Engineer: The target is the bacterial hydrogenase assembly protein HypC, and the binder is an antibody Fv.

Target sequence: MCVAIPSCIVVKEDLMAIVEVYGAQRRVSLLLLPEEVVVGDYVLVHAGFAIQKVDPAVGRESLDLFDQVLASMARTDHA

Starting design: VH: QVQLVQSGAEVKKPGSSVKVSCKASGYNFSSSAISWVRQAPGQGLEWMGRILPLYDTTNYAQKFQGRVTITADKSTSTAYMELSSLRSEDTAVYYCARQDDDTSDFMALDYWGQGTTVTVSS VL: QSVLTQPPSASGTPGQRVTISCSGSSSNIGFGSVNWYQQLPGTAPKLLIYDDNKRHRGVPDRFSGSKSGTSASLAISGLQSEDEADYYCAAFDFKLQVGVFGGGIKLTVL

Backbone model:
Amino acid sequence: MCVAIPSCIVVKEDLMAIVEVYGAQRRVSLLLLPEEVVVGDYVLVHAGFAIQKVDPAVGRESLDLFDQVLASMARTDHA
Amino acid sequence: QVQLVQSGAEVKKPGSSVKVSCKASGYNFSSSAISWVRQAPGQGLEWMGRILPLYDTTNYAQKFQGRVTITADKSTSTAYMELSSLRSEDTAVYYCARQDDDTSDFMALDYWGQGTTVTVSS
Amino acid sequence: QSVLTQPPSASGTPGQRVTISCSGSSSNIGFGSVNWYQQLPGTAPKLLIYDDNKRHRGVPDRFSGSKSGTSASLAISGLQSEDEADYYCAAFDFKLQVGVFGGGIKLTVL
């Protein structure tokens, strides 16, 4: 299953962008986005394209949920 | 296993069109971009364009804009490249190639078709 | 003219290290990633290096990639006769929004 994680735009110039999620940066194309984005906006990325702008509150909430999942997985002990 | 199988060689007259197929198997066809790359005899690789089937979106190199059409049929997992108004300079081997599922890099093409020779002669 | 520039040829002797160059711009190599392809005569290109310096599966560790600014290099150590092939760099140009290849470099093993 492919789960799209919202990524935050940290650099933007025309159709070029760098996005960041969990400290990892990726270079993406903004060609497919129908609306303007700015640094600080959240986007969904697929195959190197930003495909959808996500409301900032939704983006942060989604990342909070992913963080909770990752934290619960980290509590798993190995004997 | 991932496999891209292309249609057979074609001989065409100038002014006509050619449509090359690329049937994909062994992966989620809709989720990975397919690029088309050609190579004229004794020449280098030339990127023509690509399609991301999930969104039916395409990019074309400016050189081919207006002459190339790249399409995909998700129900048959097949991509197509059609080149119109053929000229002798279009004689080449035409490849389809898949973007690696594990990367956002459009030019990380991990699986290639066998190539389709298109000869344009009078 | 190729958007990515490569010298047309290079040569080396068995056992040597050879470096193959690729020059681009801030909108392609300088912004994104570079990829490297090997092409043996009569065959489709084969991905060697992606994401600047990561080897594709099955590629020997004597192949390595690097990038500095808008330039990239493919290094082949312990050169073997079967390394005689054409080598292409590739990148996406984020300003032009298209894929680009270098002109290719023919490596001869003497």

How does the antibody sit?

Analyst: All the structures and outcomes here are computed predictions, judged at the interface, and none is measured. H: and L: mark the antibody's heavy and light chains, each numbered sequentially, while target residues have no prefix.

The site is largely hydrophobic strands and loops. L:Phe31 and L:Phe94 lie against Met16 and Arg27, and L:Gln97 hydrogen-bonds to Ser29. The heavy chain covers the stretch from His46 to Phe49, along with Leu32 and Ile51.

Engineer: What happens with L:Lys95 to Trp together with L:Gln97 to Trp?

Analyst: Both are in CDR-L3. The lysine only grazes Met16, while the glutamine rests on Leu15 and Leu31 besides bonding to Ser29. Predicted binding is weaker. No reliable pose emerges, so crowding or a lost hydrogen bond is only a guess, and neither substitution can be singled out.

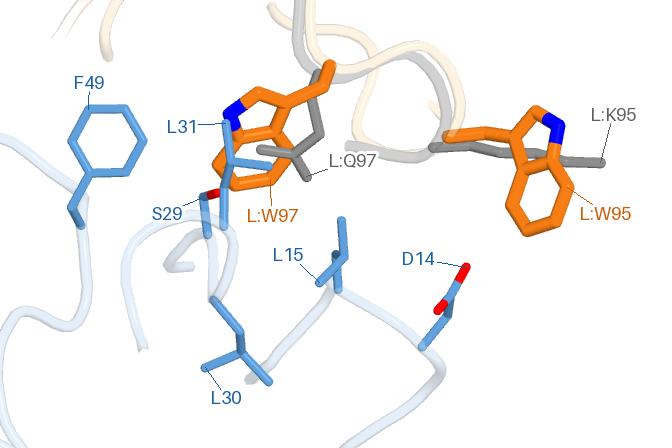
L:Lys95 to Trp and L:Gln97 to Trp, overlaid on the parent's pose near Leu15, Ser29 and Leu31, with old side chains gray, new ones orange and target residues blue. Throughout, dashed lines are the polar contacts of just the one model drawn; the description keeps to bonds found in a majority of the models.

Engineer: And L:Phe31 to Tyr?

Analyst: This CDR-L1 residue lies against Met16, Ala17, Ile18 and Arg27, with a backbone hydrogen bond to Arg27. The variant comes out behind in the prediction. Its placement is uncertain, but an added hydroxyl may suit this mostly nonpolar patch poorly.

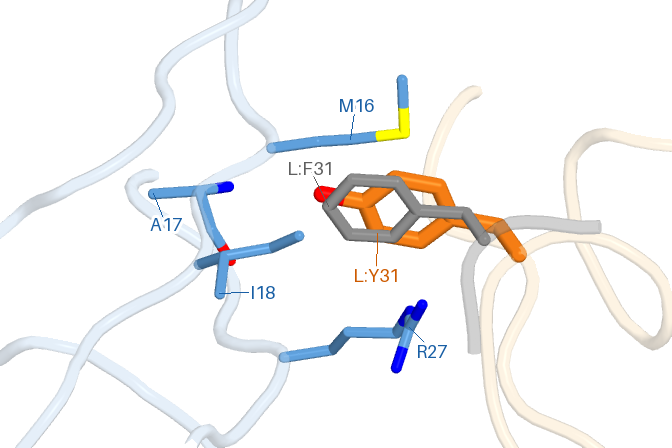
L:Phe31 to Tyr beside Met16, Ala17, Ile18 and Arg27.

Engineer: What about L:Phe94 to Gln?

Analyst: That CDR-L3 ring spans Met16, Arg27, Val28 and Ser29. Computed binding goes down. The new contacts are unclear, though a flexible polar amide is plausibly a poor replacement for a broad hydrophobic face.

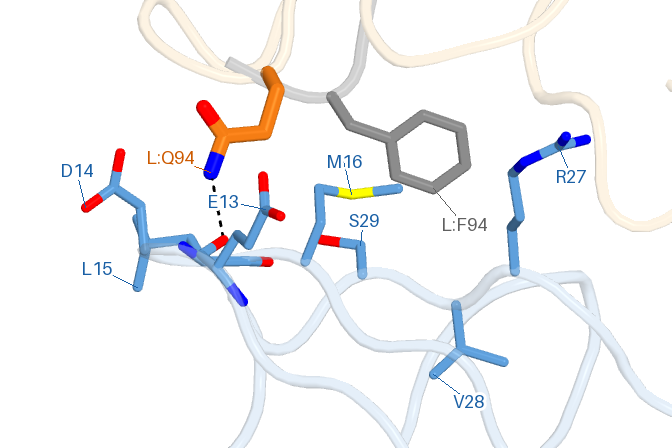
L:Phe94 to Gln near Met16, Arg27, Val28 and Ser29.

Engineer: How does H:Tyr55 to Leu fare?

Analyst: The tyrosine, in CDR-H2, touches His46 and Ile51. Predicted binding is about the same, so the parent stays. Leucine keeps Ile51 and gives up His46, which suggests that this position need not reach both.

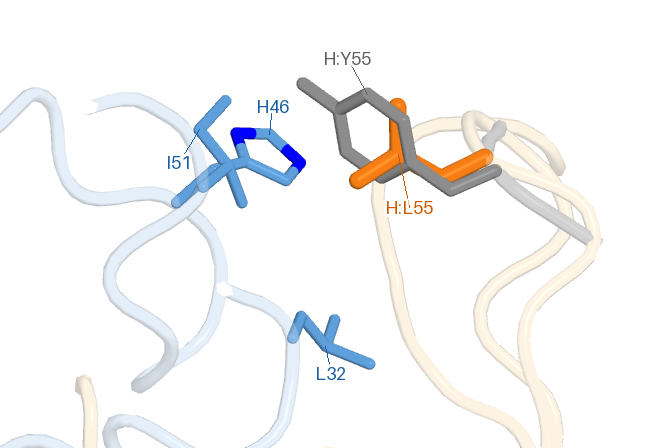
H:Tyr55 to Leu with Leu32, His46 and Ile51.

Engineer: And L:Phe94 to Leu?

Analyst: This again replaces the ring over Met16 and Arg27 through Ser29, and it is computed to be unfavorable. There is no dependable pose to inspect, but hydrophobic character alone seems insufficient. The ring's size or flatness probably matters.

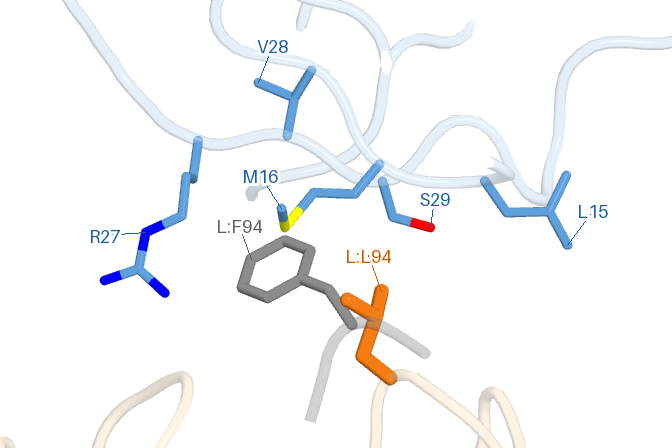
L:Phe94 to Leu near Met16, Arg27, Val28 and Ser29.

Engineer: What does H:Ser104 to Asp do?

Analyst: The serine, in CDR-H3, scarcely reaches Arg26 and Gly48. Computed binding goes up, and this variant becomes the parent. Aspartate forms a salt bridge with Arg26 and settles against Gly48, while H:Asn59 gains contact with Leu31. The likely benefit is that a loosely engaged position now meets the target properly.

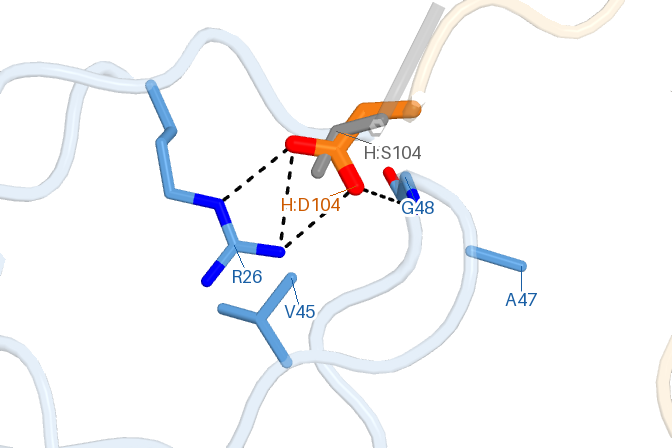
H:Ser104 to Asp with Arg26, Val45, Ala47 and Gly48.

Engineer: What about L:Phe92 to Leu?

Analyst: This CDR-L3 residue only brushes Ser29. Predicted binding is far weaker, with no trustworthy pose. So slight a contact doesn't explain the loss, though the ring might support the shape of the binding loops.

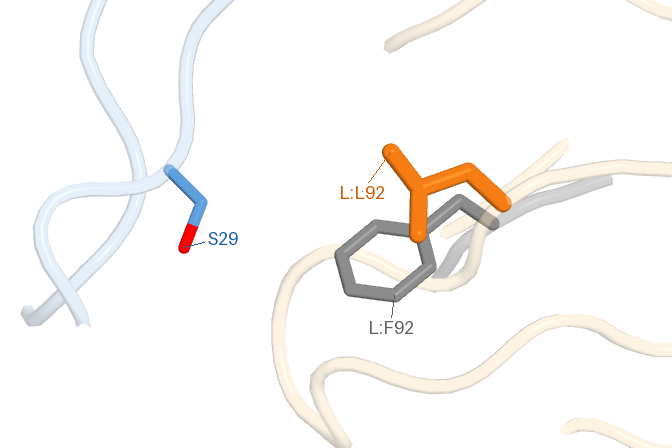
L:Phe92 to Leu beside Ser29.

Engineer: And H:Phe106 to Trp?

Analyst: The phenylalanine, in CDR-H3, sits against Ser29, Gly48 and Phe49. Tryptophan comes out behind in the prediction. Its contacts can't be assigned with confidence, but there may be too little room for the larger ring system.

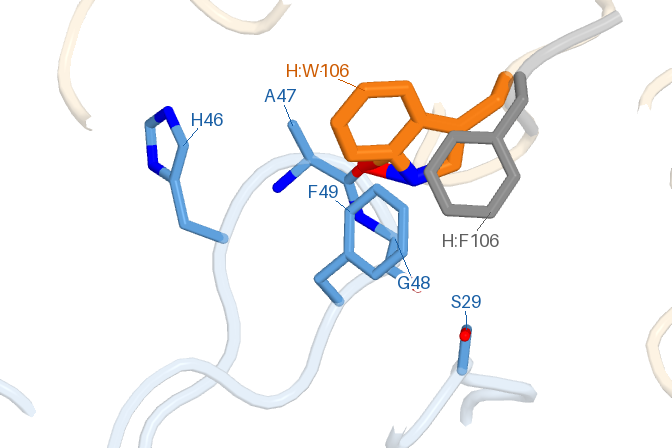
H:Phe106 to Trp near Ser29, Gly48 and Phe49.

Engineer: How about H:Tyr55 to Phe?

Analyst: This removes the hydroxyl from the ring touching His46 and Ile51. Computed binding holds roughly level, and the parent is kept. Phenylalanine retains only Ile51, while H:Leu54 picks up His46 and H:Phe106 picks up Ala47. As with leucine, a hydrophobic contact to Ile51 appears sufficient.

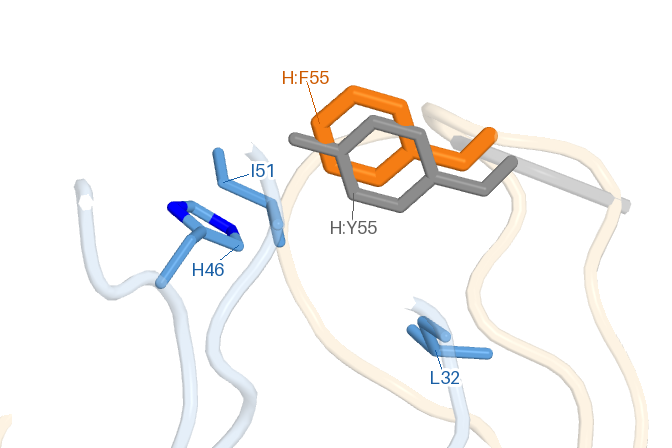
H:Tyr55 to Phe with Leu32, His46 and Ile51.

Engineer: What comes of L:Phe31 to Met?

Analyst: The ring covers Met16 through Ile18, plus Arg27. The substitution is computed to be unfavorable and leaves the pose unresolved. Methionine is nonpolar but flexible, so I infer that this patch prefers a rigid, flat partner.

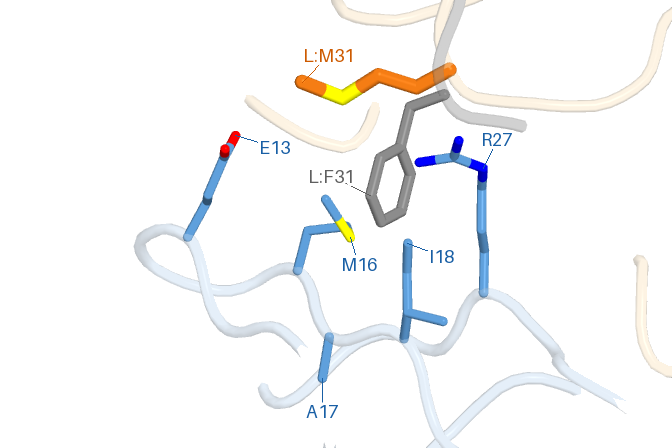
L:Phe31 to Met beside Met16, Ala17, Ile18 and Arg27.

Engineer: And H:Asp104 to Phe?

Analyst: The aspartate pairs with Arg26 and touches Gly48. Computed binding goes down, and the variant can't be placed reliably. Phenylalanine cannot form the salt bridge, and it may be too bulky to compensate through close packing.

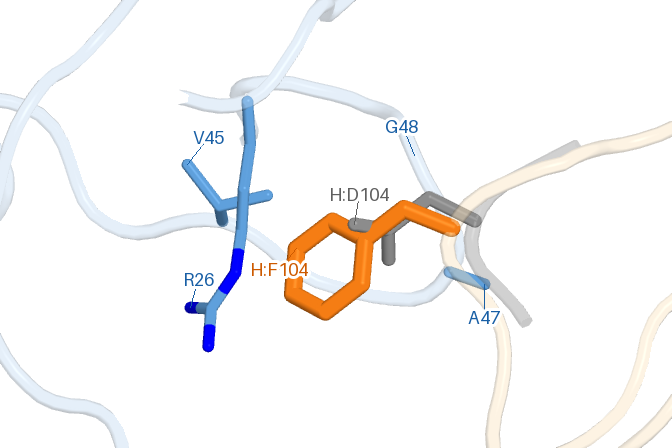
H:Asp104 to Phe with Arg26, Val45, Ala47 and Gly48.

Engineer: What about H:Ser31 to Glu with H:Arg50 to Gln?

Analyst: The serine, in CDR-H1, has a backbone hydrogen bond to His46, and the arginine, in CDR-H2, leans on Phe49. The pair comes out ahead in the prediction, and both are carried forward. Glutamate keeps the bond and adds packing against His46, while glutamine hardly meets Phe49. The added packing or the removal of a bulky charge beside Phe49 could help, but their effects can't be separated.

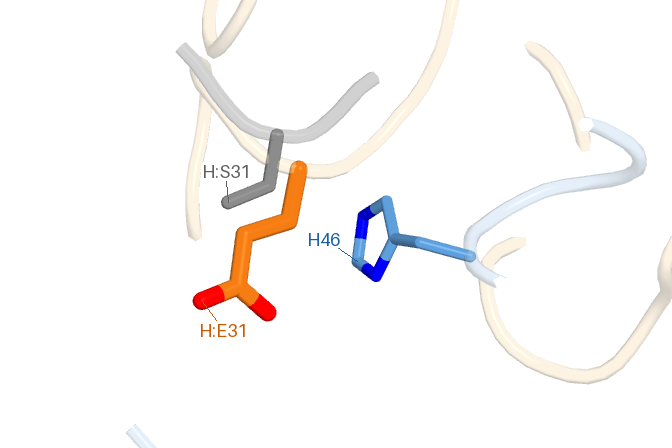
H:Ser31 to Glu beside His46.

Engineer: And L:Phe31 to Trp with L:Gly32 to Trp?

Analyst: The phenylalanine covers Met16, Ala17, Ile18 and Arg27, and its CDR-L1 neighbor just skims Arg27. Predicted binding is much weaker. L:Trp31 keeps only Met16 and the backbone bond to Arg27. L:Trp32 reaches Met16, Arg27 and Val28, but L:Phe94 loses Arg27, Val28 and Ser29. Together, the large rings seem to displace better packing than they supply.

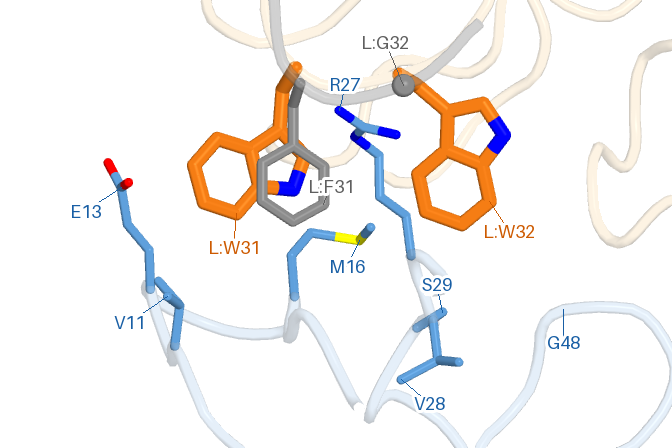
L:Phe31 to Trp and L:Gly32 to Trp near Met16, Arg27, Val28 and Ser29.

Engineer: How does L:Phe31 to Tyr do alongside L:Gln97 to Asp?

Analyst: The ring occupies the patch around Ile18, and the glutamine touches Leu15 and Leu31 and bonds to Ser29. Computed binding drops sharply, with no credible pose. Tyrosine alone is unfavorable in the starting design, and aspartate may add to the cost by putting a charge beside the leucines.

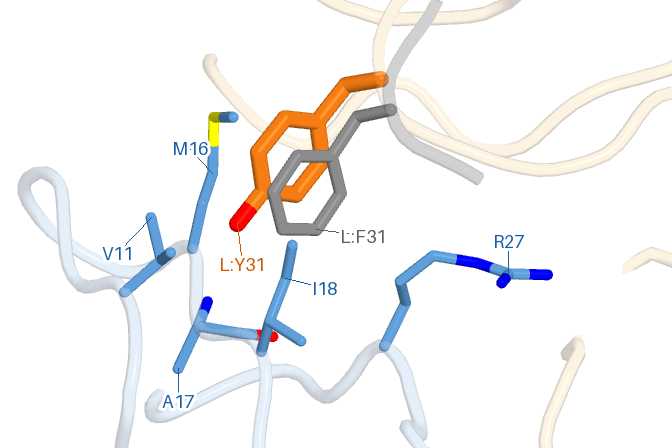
L:Phe31 to Tyr, overlaid on the parent's pose near Met16, Ala17, Ile18 and Arg27.

Engineer: What about H:Leu52 to Ile with H:Asn59 to Arg?

Analyst: Both are in CDR-H2. In this parent, the leucine contacts His46, Ala47 and Phe49, and the asparagine contacts Leu31. The variant falls far behind in the prediction, and its geometry is uncertain. Isoleucine's branching near the backbone could spoil the fit, as could a long, charged arginine beside Leu31.

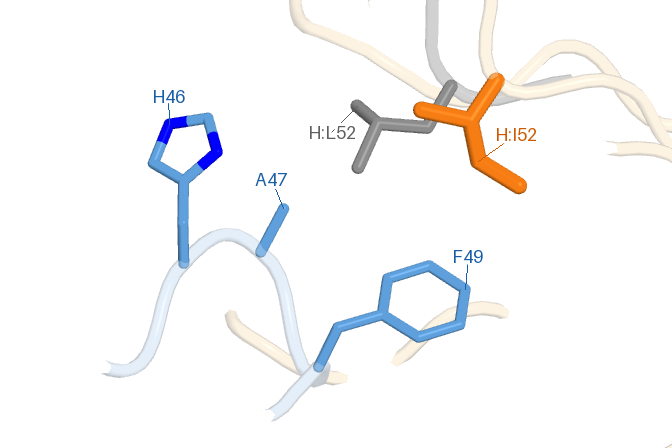
H:Leu52 to Ile with His46, Ala47 and Phe49.

Engineer: And H:Phe106 to Pro?

Analyst: The phenylalanine meets Ser29, Gly48 and Phe49. Predicted binding is stronger, making this the new parent. Proline touches only Phe49, and H:Gln50 and L:Phe92 now close against that residue too. H:Glu31 loses its packing on His46, H:Thr57 leaves Leu32, and H:Asp104 loses a hydrogen bond to the Gly48 backbone. That trade doesn't clearly explain the gain. The compact proline may stiffen the loop or let its neighbors gather around Phe49.

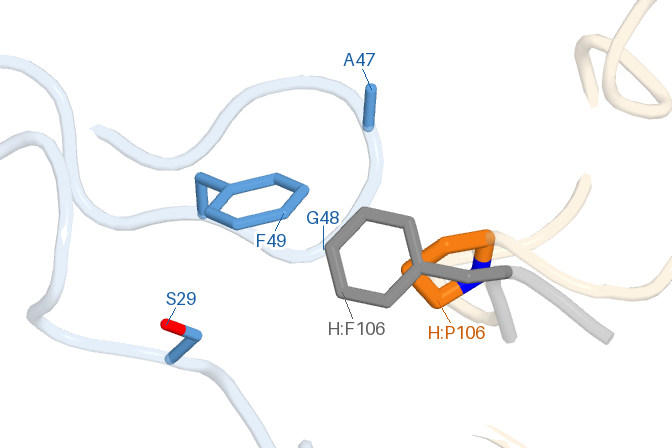
H:Phe106 to Pro near Ser29, Ala47, Gly48 and Phe49.

Engineer: What does H:Asp104 to Leu do?

Analyst: The aspartate still has its Arg26 salt bridge and Gly48 contact. Predicted binding is essentially unchanged, so aspartate stays. Leucine nestles against Arg26, Val45 and Gly48, suggesting that well-fitted nonpolar packing can stand in for the charge pair.

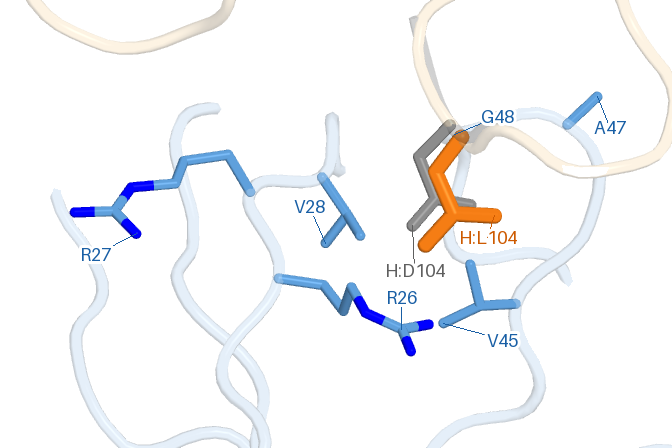
H:Asp104 to Leu with Arg26, Val45 and Gly48.

Engineer: And H:Glu31 to Arg with L:Phe94 to Leu?

Analyst: The glutamate has the backbone bond to His46, and the ring spans Met16 and Arg27 through Ser29. The combination is computed to be strongly unfavorable and yields no clear pose. Leucine probably contributes, since it weakens predicted binding alone in the starting design. The charge reversal's share is unknown.

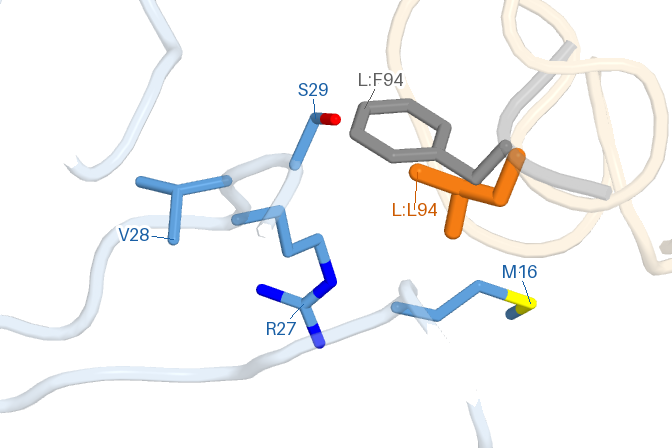
L:Phe94 to Leu, overlaid on the parent's pose near Met16, Arg27, Val28 and Ser29.

Engineer: Which design is best overall?

Analyst: The one carrying H:Ser31 to Glu, H:Arg50 to Gln, H:Ser104 to Asp and H:Phe106 to Pro, with the light chain unchanged. Its predicted binding is far stronger than the starting design's, and confidence in its modelled interface is moderate.

Final design: VH: QVQLVQSGAEVKKPGSSVKVSCKASGYNFSESAISWVRQAPGQGLEWMGQILPLYDTTNYAQKFQGRVTITADKSTSTAYMELSSLRSEDTAVYYCARQDDDTDDPMALDYWGQGTTVTVSS VL: QSVLTQPPSASGTPGQRVTISCSGSSSNIGFGSVNWYQQLPGTAPKLLIYDDNKRHRGVPDRFSGSKSGTSASLAISGLQSEDEADYYCAAFDFKLQVGVFGGGIKLTVL

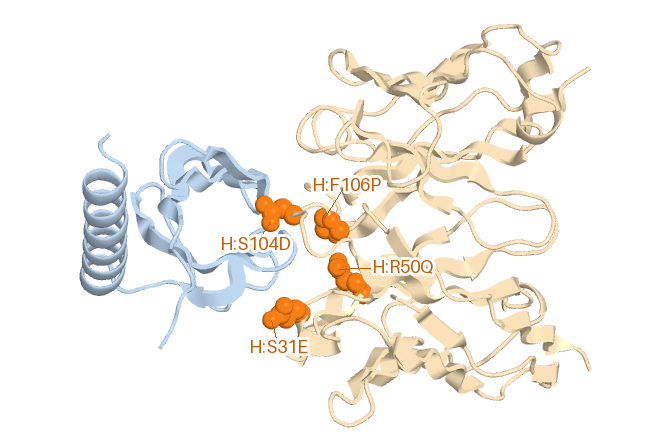
The whole final complex, with the target pale blue, the binder pale orange and side chains that differ from the start as orange spheres.

Engineer: So what does this target want from a binder?

Analyst: On the light chain, the predictions favor plain aromatic rings at L:Phe31 and L:Phe94, over the strands around Met16 and Arg27. They also favor keeping L:Phe92 and, on evidence from paired substitutions only, L:Gln97 with its bond to Ser29.

On the heavy chain, they favor a side chain at H:104 that engages Arg26 and Gly48, either aspartate or leucine, and a compact proline at H:106 against Phe49. H:55 accepts tyrosine, phenylalanine or leucine against Ile51. H:Glu31 with H:Gln50, and H:Leu52 with H:Asn59, are supported only as pairs.

The predictions argue against replacing those light-chain phenylalanines, even with similar residues, against paired tryptophans in the light-chain loops, and against phenylalanine at H:104 or tryptophan at H:106.